The target was a BLUF domain-containing protein from Sphingomonas. Its binding site comprised a largely nonpolar stretch of beta sheet, a neighboring helix bearing aromatic and basic residues, and a loop.

Target sequence: MLERIVYISAAREPQTEESVGRILDVSRSRNAANHITGLLIGGGAWWMQLIEGETDKLEPIWQSIRADPRHDPVVMVQRRAVRQRSFTGWSLQFRDTDDEEFGTLLEELTGSIGDPRLRKQVRRFADVFLKPGTKLPEFGAD

Starting minibinder, 79 residues: MISEKLKVLYELLKKAEKVGLLDKISEFAVDVLEELDDKVASLWYQIRKQNPNIVEAMKILIRVVEKEDEKEYKKKYLN

All structures and binding effects described here, however plausible, were computed rather than measured. Mutations were made in the binder, always on the working design (the best so far), and the residues named as their contacts belong to the target.

The first design combined Leu9Phe, Leu12Met, Ala16Trp and Val19Tyr in the binder's helix 1. Leu9 had grazed Val75, Leu12 had rested on Ser9, Trp46, Pro73 and Val75, Ala16 on Trp46, and Val19 on Pro137. Modeling suggested much looser binding. No reliable pose emerged, perhaps because the new rings crowded the interface.

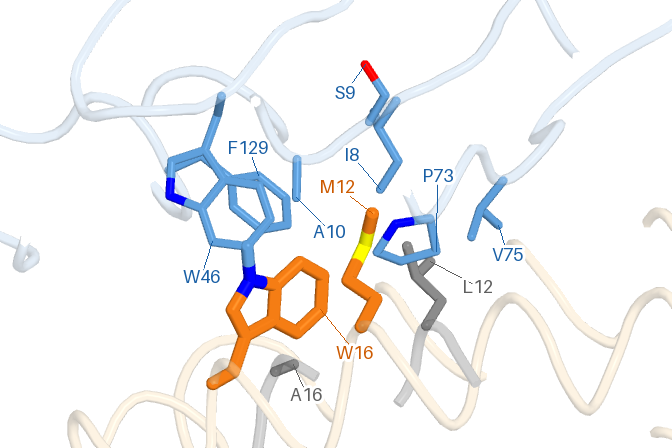
Leu12Met and Ala16Trp, with old side chains gray, new ones orange, and target residues including Trp46 and Pro73 blue. Dashes in these pictures mark polar contacts in a single prediction; the text counts only contacts that most of the models share.

Lys24Arg, Ile25Asp, Phe28Leu and Glu35Asp altered helix 2. Lys24 had touched Val128, Ile25 Trp46 and Phe129, and Phe28 Ile8, Gln121, Arg124 and Phe125, while Glu35 had paired with Arg80. This binder was predicted to fall far short of the working design. It adopted another pose, with Leu28 on Val77, Asp35 at Arg66 and Arg24 near the like-charged Arg80. Asp25 found no steady partner, its charge probably unsuited to the aromatic patch.

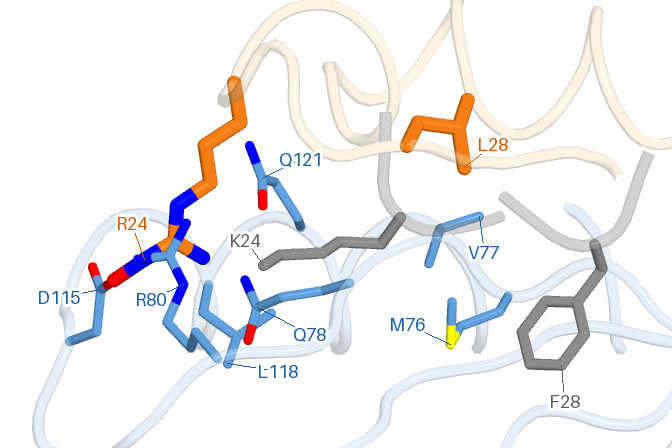
Phe28Leu and Lys24Arg near target Val77 and Arg80, with the old binder laid onto the new pose.

Val8Ala, Glu11Lys and Phe28Met replaced a valine skimming Pro73 to Val75, a glutamate on Pro73 and the ring against Ile8 and Phe125. Predicted affinity fell. Lys11 gained a salt bridge to Asp72, but Met28 reached Phe129 while losing Ile8 and Gln121, possibly an unfavorable exchange.

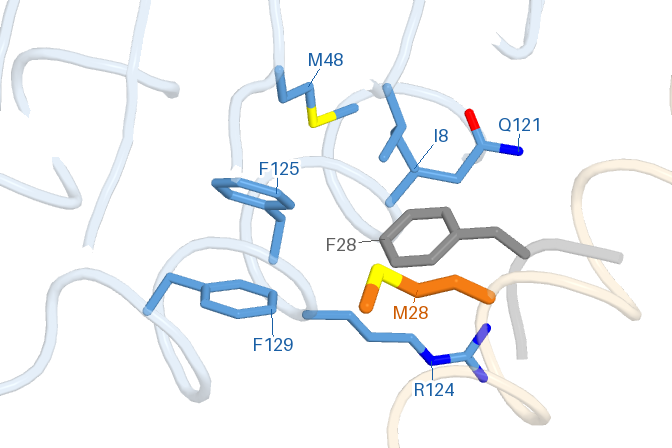
Phe28Met among target Ile8, Arg124, Phe125 and Phe129.

Leu9Val, Glu11Gln, Leu12Tyr and Phe28Asp changed three residues along Pro73 and Val75, plus the same ring. The complex was expected to form far less readily. The binder could not be placed confidently; burying aspartate in a nonpolar pocket would likely be costly, and tyrosine may have fitted poorly.

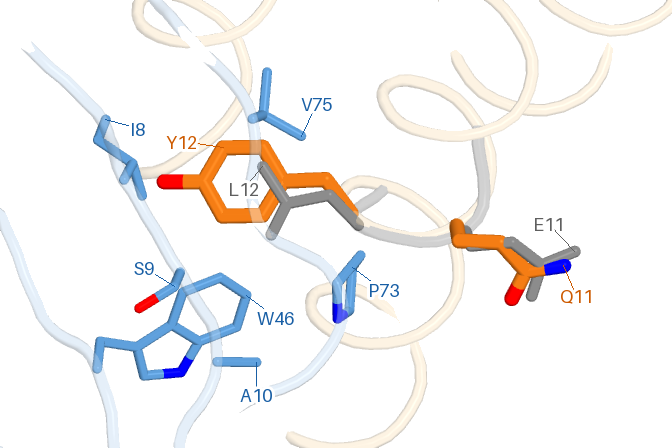
Leu12Tyr and Glu11Gln, laid onto the earlier pose, near target Trp46 and Pro73.

Leu12Asn, Val19Leu, Phe28Trp and Val32Trp involved residues touching Trp46, Pro137, Phe125 and Val77, respectively. The model indicated greatly weakened binding and offered no dependable pose. A polar group on the nonpolar sheet and crowding by the tryptophans were both plausible causes.

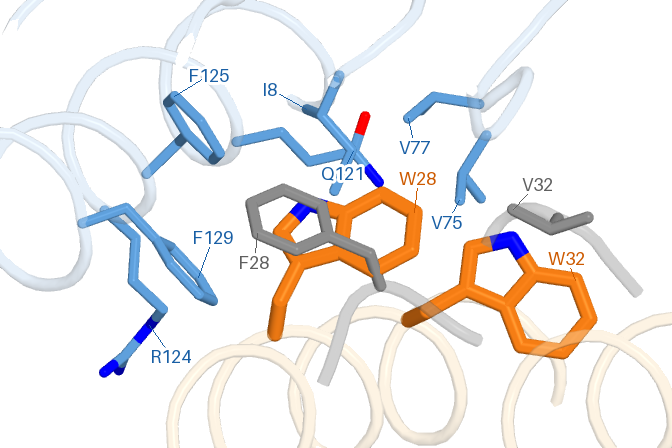
Phe28Trp and Val32Trp near target Val75, Val77 and Phe125.

Next came Lys5Asn, Glu11Lys and Glu27Gln. Lys5 had lacked a steady partner, Glu11 had touched Pro73, and Glu27 had formed a salt bridge with Arg124. In the prediction, this binder badly underperformed the working design. Asn5 hydrogen-bonded to the Met76 backbone, but the pose shifted and binder Leu12 left Pro73 and Val75. That loss and the missing salt bridge may have outweighed the new bond.

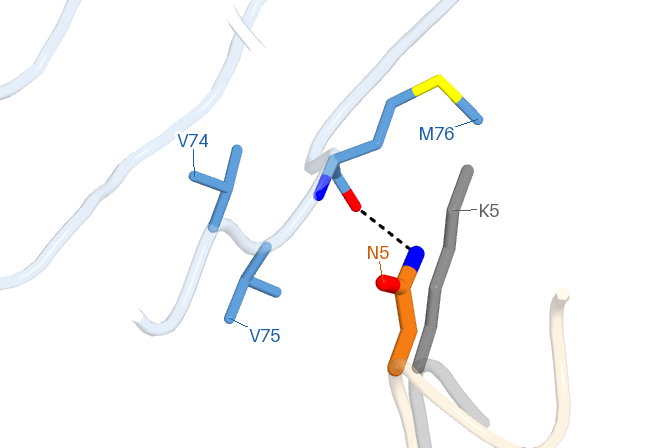
Lys5Asn near target Val75 and Met76, with the old binder laid onto the new pose.

Val8Ala, Ile25Met and Glu27Gln changed the valine skimming the sheet, the isoleucine on Trp46 and Phe129, and the acid paired with Arg124. Computed affinity declined. Met25 kept only Phe129, Gln27 touched Arg124 without a salt bridge, and binder Asp31 lost its hydrogen bond to Gln121. Several small losses probably added up.

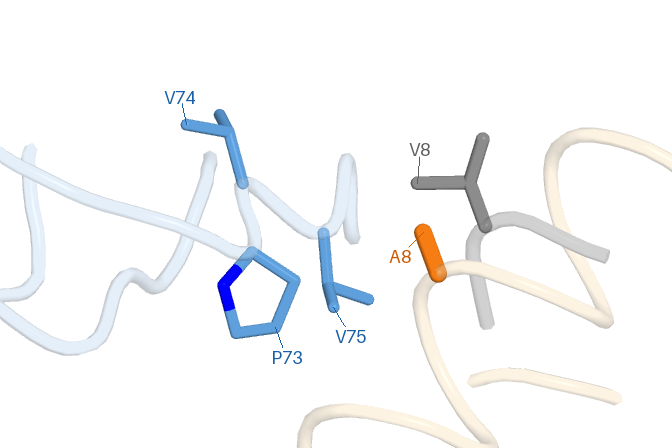
Val8Ala beside target Pro73, Val74 and Val75.

Leu21Asn, Lys24Glu, Ile25Met and Glu35Lys followed. Leu21 had lain on Phe129 and Pro137, Lys24 on Val128 and Ile25 on the aromatic patch, while Glu35 had bonded to Arg80 and the Arg79 backbone. Association was predicted to be much less favorable. No trustworthy pose resulted; nearby target arginines may have repelled Lys35, and Asn21 offered less nonpolar surface.

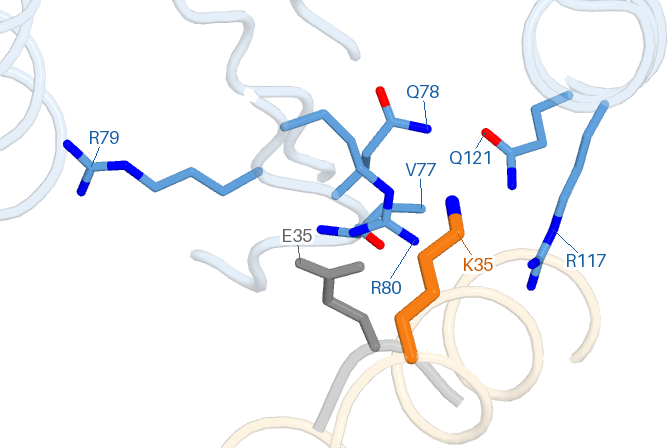
Glu35Lys, laid onto the earlier pose, near target Arg80 and Arg117.

Lys15Ile, Ile25Met, Phe28Ala and Glu35Arg replaced a lysine lying on Ala10 and Pro73, along with partners of Phe129, Phe125 and Arg80. Modeled binding loosened greatly, leaving the pose uncertain. Alanine presumably left the pocket underfilled, while arginine brought positive charge to a basic region.

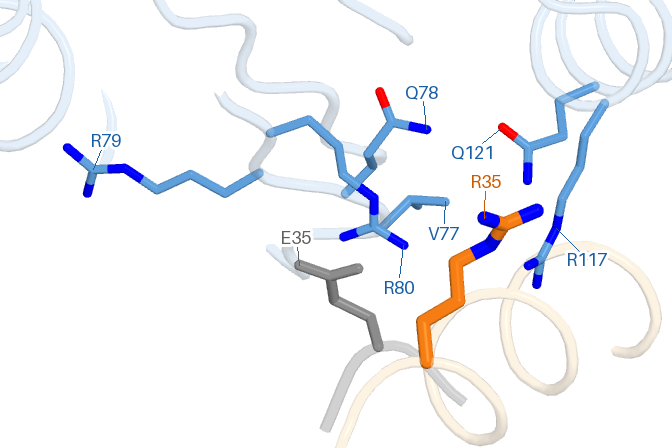
Glu35Arg, laid onto the earlier pose, near target Arg80 and Arg117.

Another design carried Lys5Asn, Val8Ala, Val32Ile and Asp69Glu. Lys5 and Asp69 (helix 4) had made no steady contact, Val8 had skimmed the sheet, and Val32 had touched Val75 and Val77. This binder was predicted to outperform the working design and replaced it, carrying all four mutations forward. Asn5 hydrogen-bonded to the Met76 backbone, Ala8 and neighboring Leu9 settled on Val75, and Ile32 lay on Val77; Glu69 remained unengaged. Binder Glu35 also gained a hydrogen bond to Gln78. A closer fit along this strand likely outweighed losses at target Trp46 and Gln121, though no single mutation could be credited.

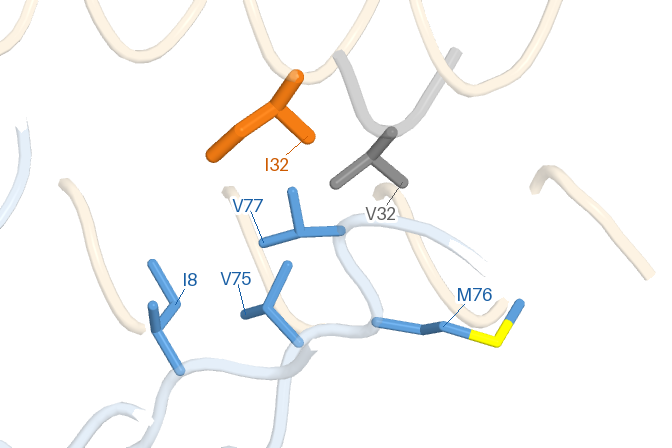
Val32Ile beside target Ile8, Val75 and Val77.

Leu12Val, Ala16Met and Asp31Gln were made on this new background. Leu12 had touched Ile8, Trp46, Pro73 and Val75, Ala16 had grazed Trp46, and Asp31 had paired with Arg124. Predicted affinity stayed about level, and the mutations were not kept. Val12 retained only Trp46 and the salt bridge vanished, but Met16 reached Pro137 and binder Lys15 reached Pro137 and Phe139, perhaps compensating.

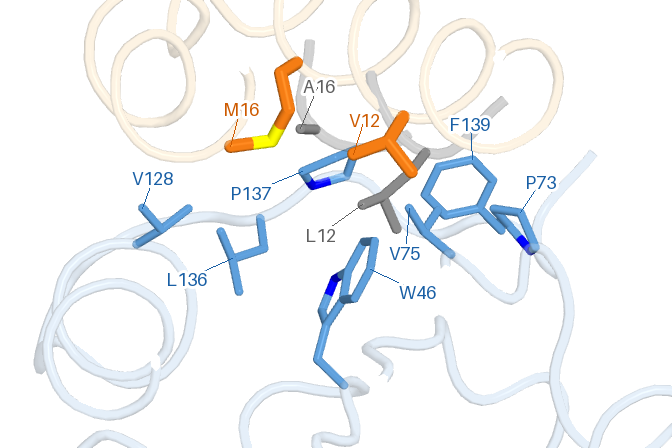
Leu12Val and Ala16Met near target Trp46 and Pro137.

Lys15Asn, Val19Ala and Ile25Met came next. Lys15 had rested on Ala10 and Pro73, Val19 on Lys135 and Pro137, and Ile25 on Phe129. The complex was expected to form less readily. Met25 added Trp46, but Asn15 and Ala19 seemed too short to maintain their packing, and binder Glu27 lost its salt bridge.

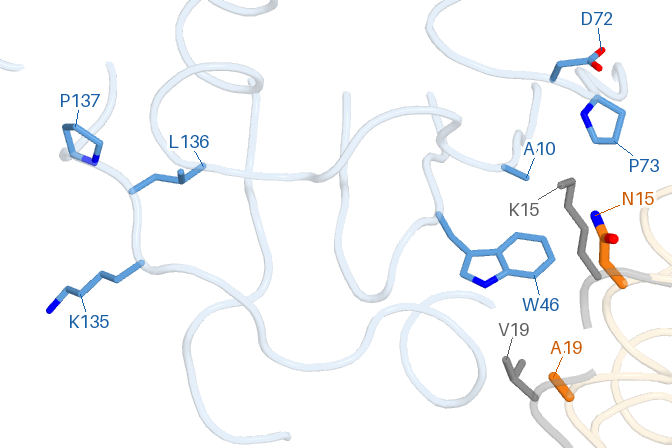
Lys15Asn and Val19Ala near target Ala10, Pro73 and Pro137.

Leu12Lys, Ala16Asp and Leu36Met altered two residues facing Trp46 and one brushing Met76 and Val77. The calculation suggested far weaker binding, with no convincing pose. Placing two charges against the nonpolar sheet probably cost too much in lost hydration.

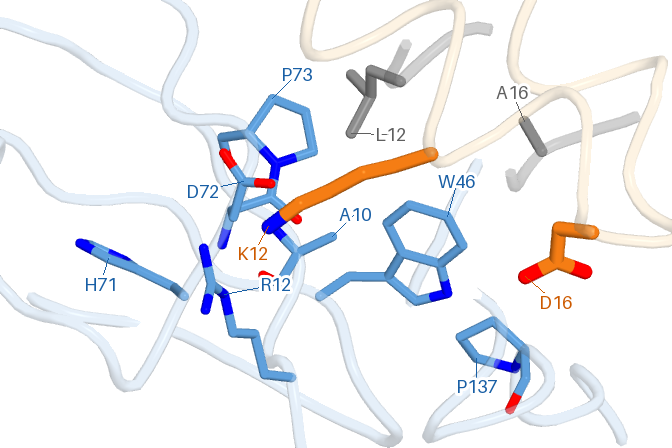
Leu12Lys and Ala16Asp, laid onto the earlier pose, near target Trp46 and Pro73.

Asn5Gln, Glu27Gly and Phe28Met changed the partner of Met76, the acid at Arg124, and the ring among Ile8, Arg124, Phe125 and Phe129. This binder trailed the working design by a wide predicted margin. Gln5 lost steady contact, Gly27 offered Arg124 only a backbone hydrogen bond, and Met28 missed Ile8 and Phe129. Glycine may also have destabilized helix 2.

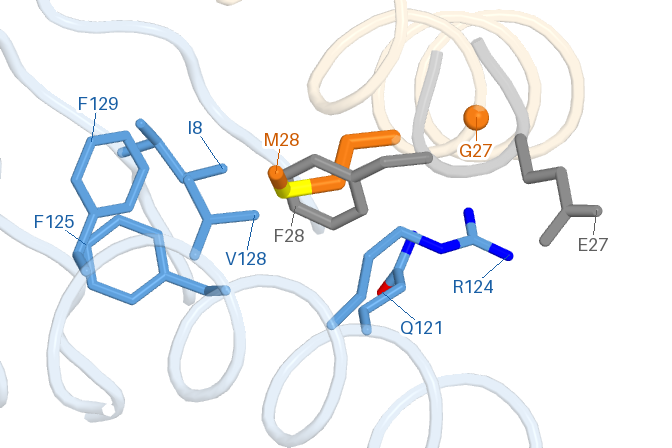
Phe28Met and Glu27Gly near target Arg124 and Phe125.

Asn5Lys, Ile32Lys and Glu35Lys lay along the target strand. Asn5 had held Met76, Ile32 Val77, and Glu35 Gln78, Arg80 and Arg117. Computed affinity dropped steeply. The binder moved, putting Lys5 and Lys32 on Phe139, plausibly because added positive charge suited neither the nonpolar strand nor the arginines.

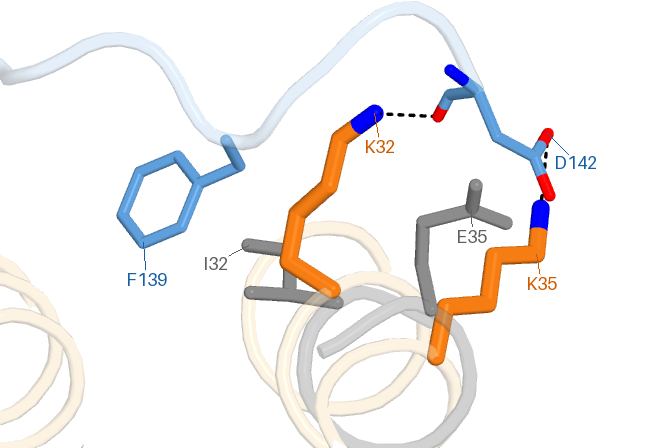
Glu35Lys and Ile32Lys near target Phe139 and Asp142, with the old binder laid onto the new pose.

Leu12Phe, Ala16Lys and Phe28Ile revisited the pair facing Trp46 and the ring between Ile8 and the target helix. The complex was predicted to form much less readily. All three new residues touched Phe129, while binder Leu21 lost Phe129 and Thr134. Phe12 also left Pro73 and Val75, and Ile28 missed Ile8, suggesting that the new packing displaced better interactions.

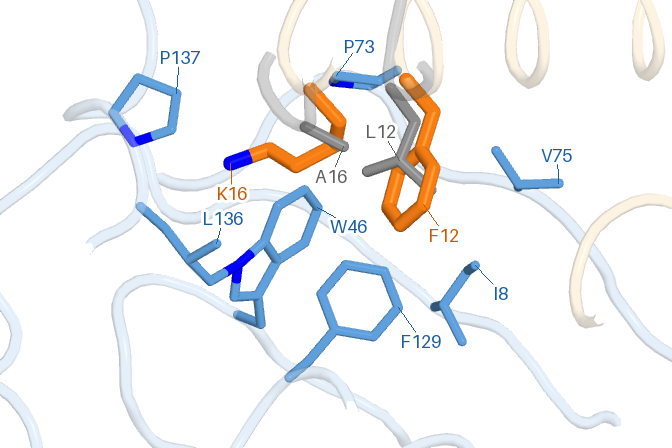
Leu12Phe and Ala16Lys near target Trp46 and Phe129.

Ile25Met, Phe28Met and Ala29Val clustered in helix 2. Ile25 had touched Phe129, Phe28 had occupied the pocket beside Ile8, and Ala29 had no steady partner. The modeled complex suggested tighter binding, and this became the working design. Met25 kept Phe129, Met28 retained the ring's partners and added Val128, and Val29 remained unengaged. Each methionine had appeared in poorer designs, so the gain probably depended on their pairing or their surroundings, perhaps including Val29.

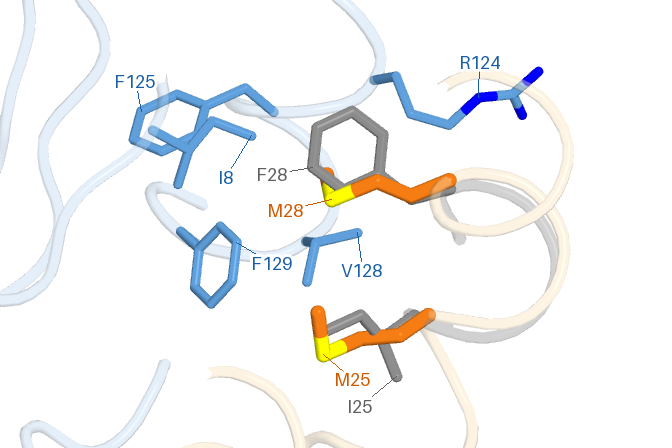
Phe28Met and Ile25Met among target Ile8, Phe125, Val128 and Phe129.

Asn5Lys, Met25Ile and Ile32Val restored starting residues at positions touching Met76, Phe129 and Val77, respectively. Predicted affinity fell sharply. All three now made only glancing contact, and binder Met28 lost Phe125 and Val128, suggesting that its fit depended on the surrounding interface.

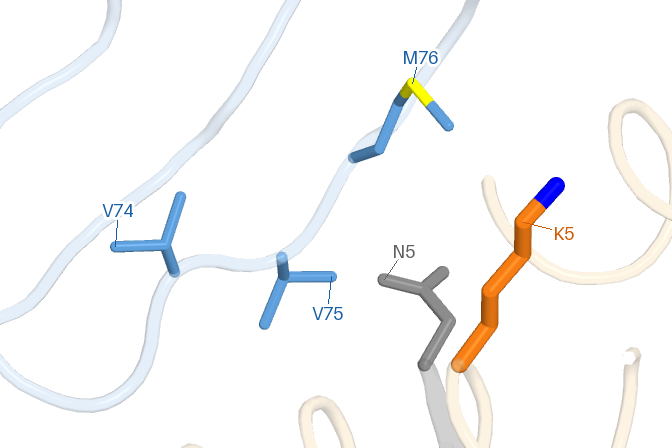
Asn5Lys beside target Val74, Val75 and Met76.

The best design overall therefore carried Lys5Asn, Val8Ala, Ile25Met, Phe28Met, Ala29Val, Val32Ile and Asp69Glu. It was predicted to bind better than the starting design, with a confidently modeled interface.

Final sequence: MISENLKALYELLKKAEKVGLLDKMSEMVVDILEELDDKVASLWYQIRKQNPNIVEAMKILIRVVEKEEEKEYKKKYLN

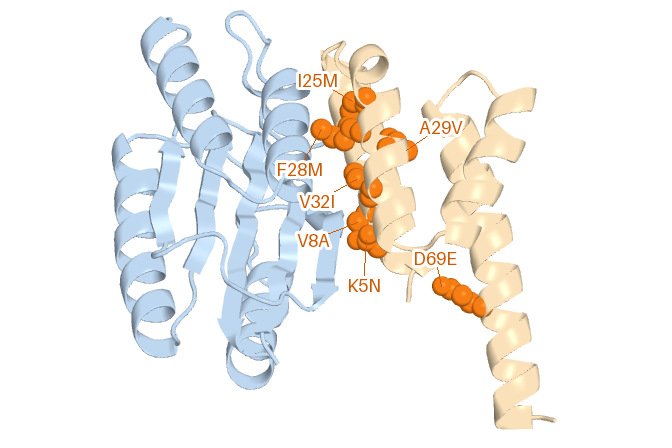
The final complex, with the target pale blue, the binder pale orange, and side chains differing from the start as orange spheres.

The predictions favored a binder with a nonpolar center and polar edges. On helix 1, that meant Ala8, Leu9 and Leu12 against target Val75 and its neighbors, Asn5 bonding to the target Met76 backbone, and enough reach at positions 15 and 19 to meet the sheet and loop. On helix 2, it meant Leu21, Met25 and Met28 together around target Phe129, Ile32 on target Val77, and acids at 27, 31 and 35 facing target Arg117, Lys120 and Arg124, although the acid at 31 appeared replaceable. The predictions disfavored charge in the nonpolar center, added bulky rings, shortened side chains at 15 and 19, and positive charge at 35. Because mutations always came in groups, these preferences were better supported as combinations than as rules for single residues.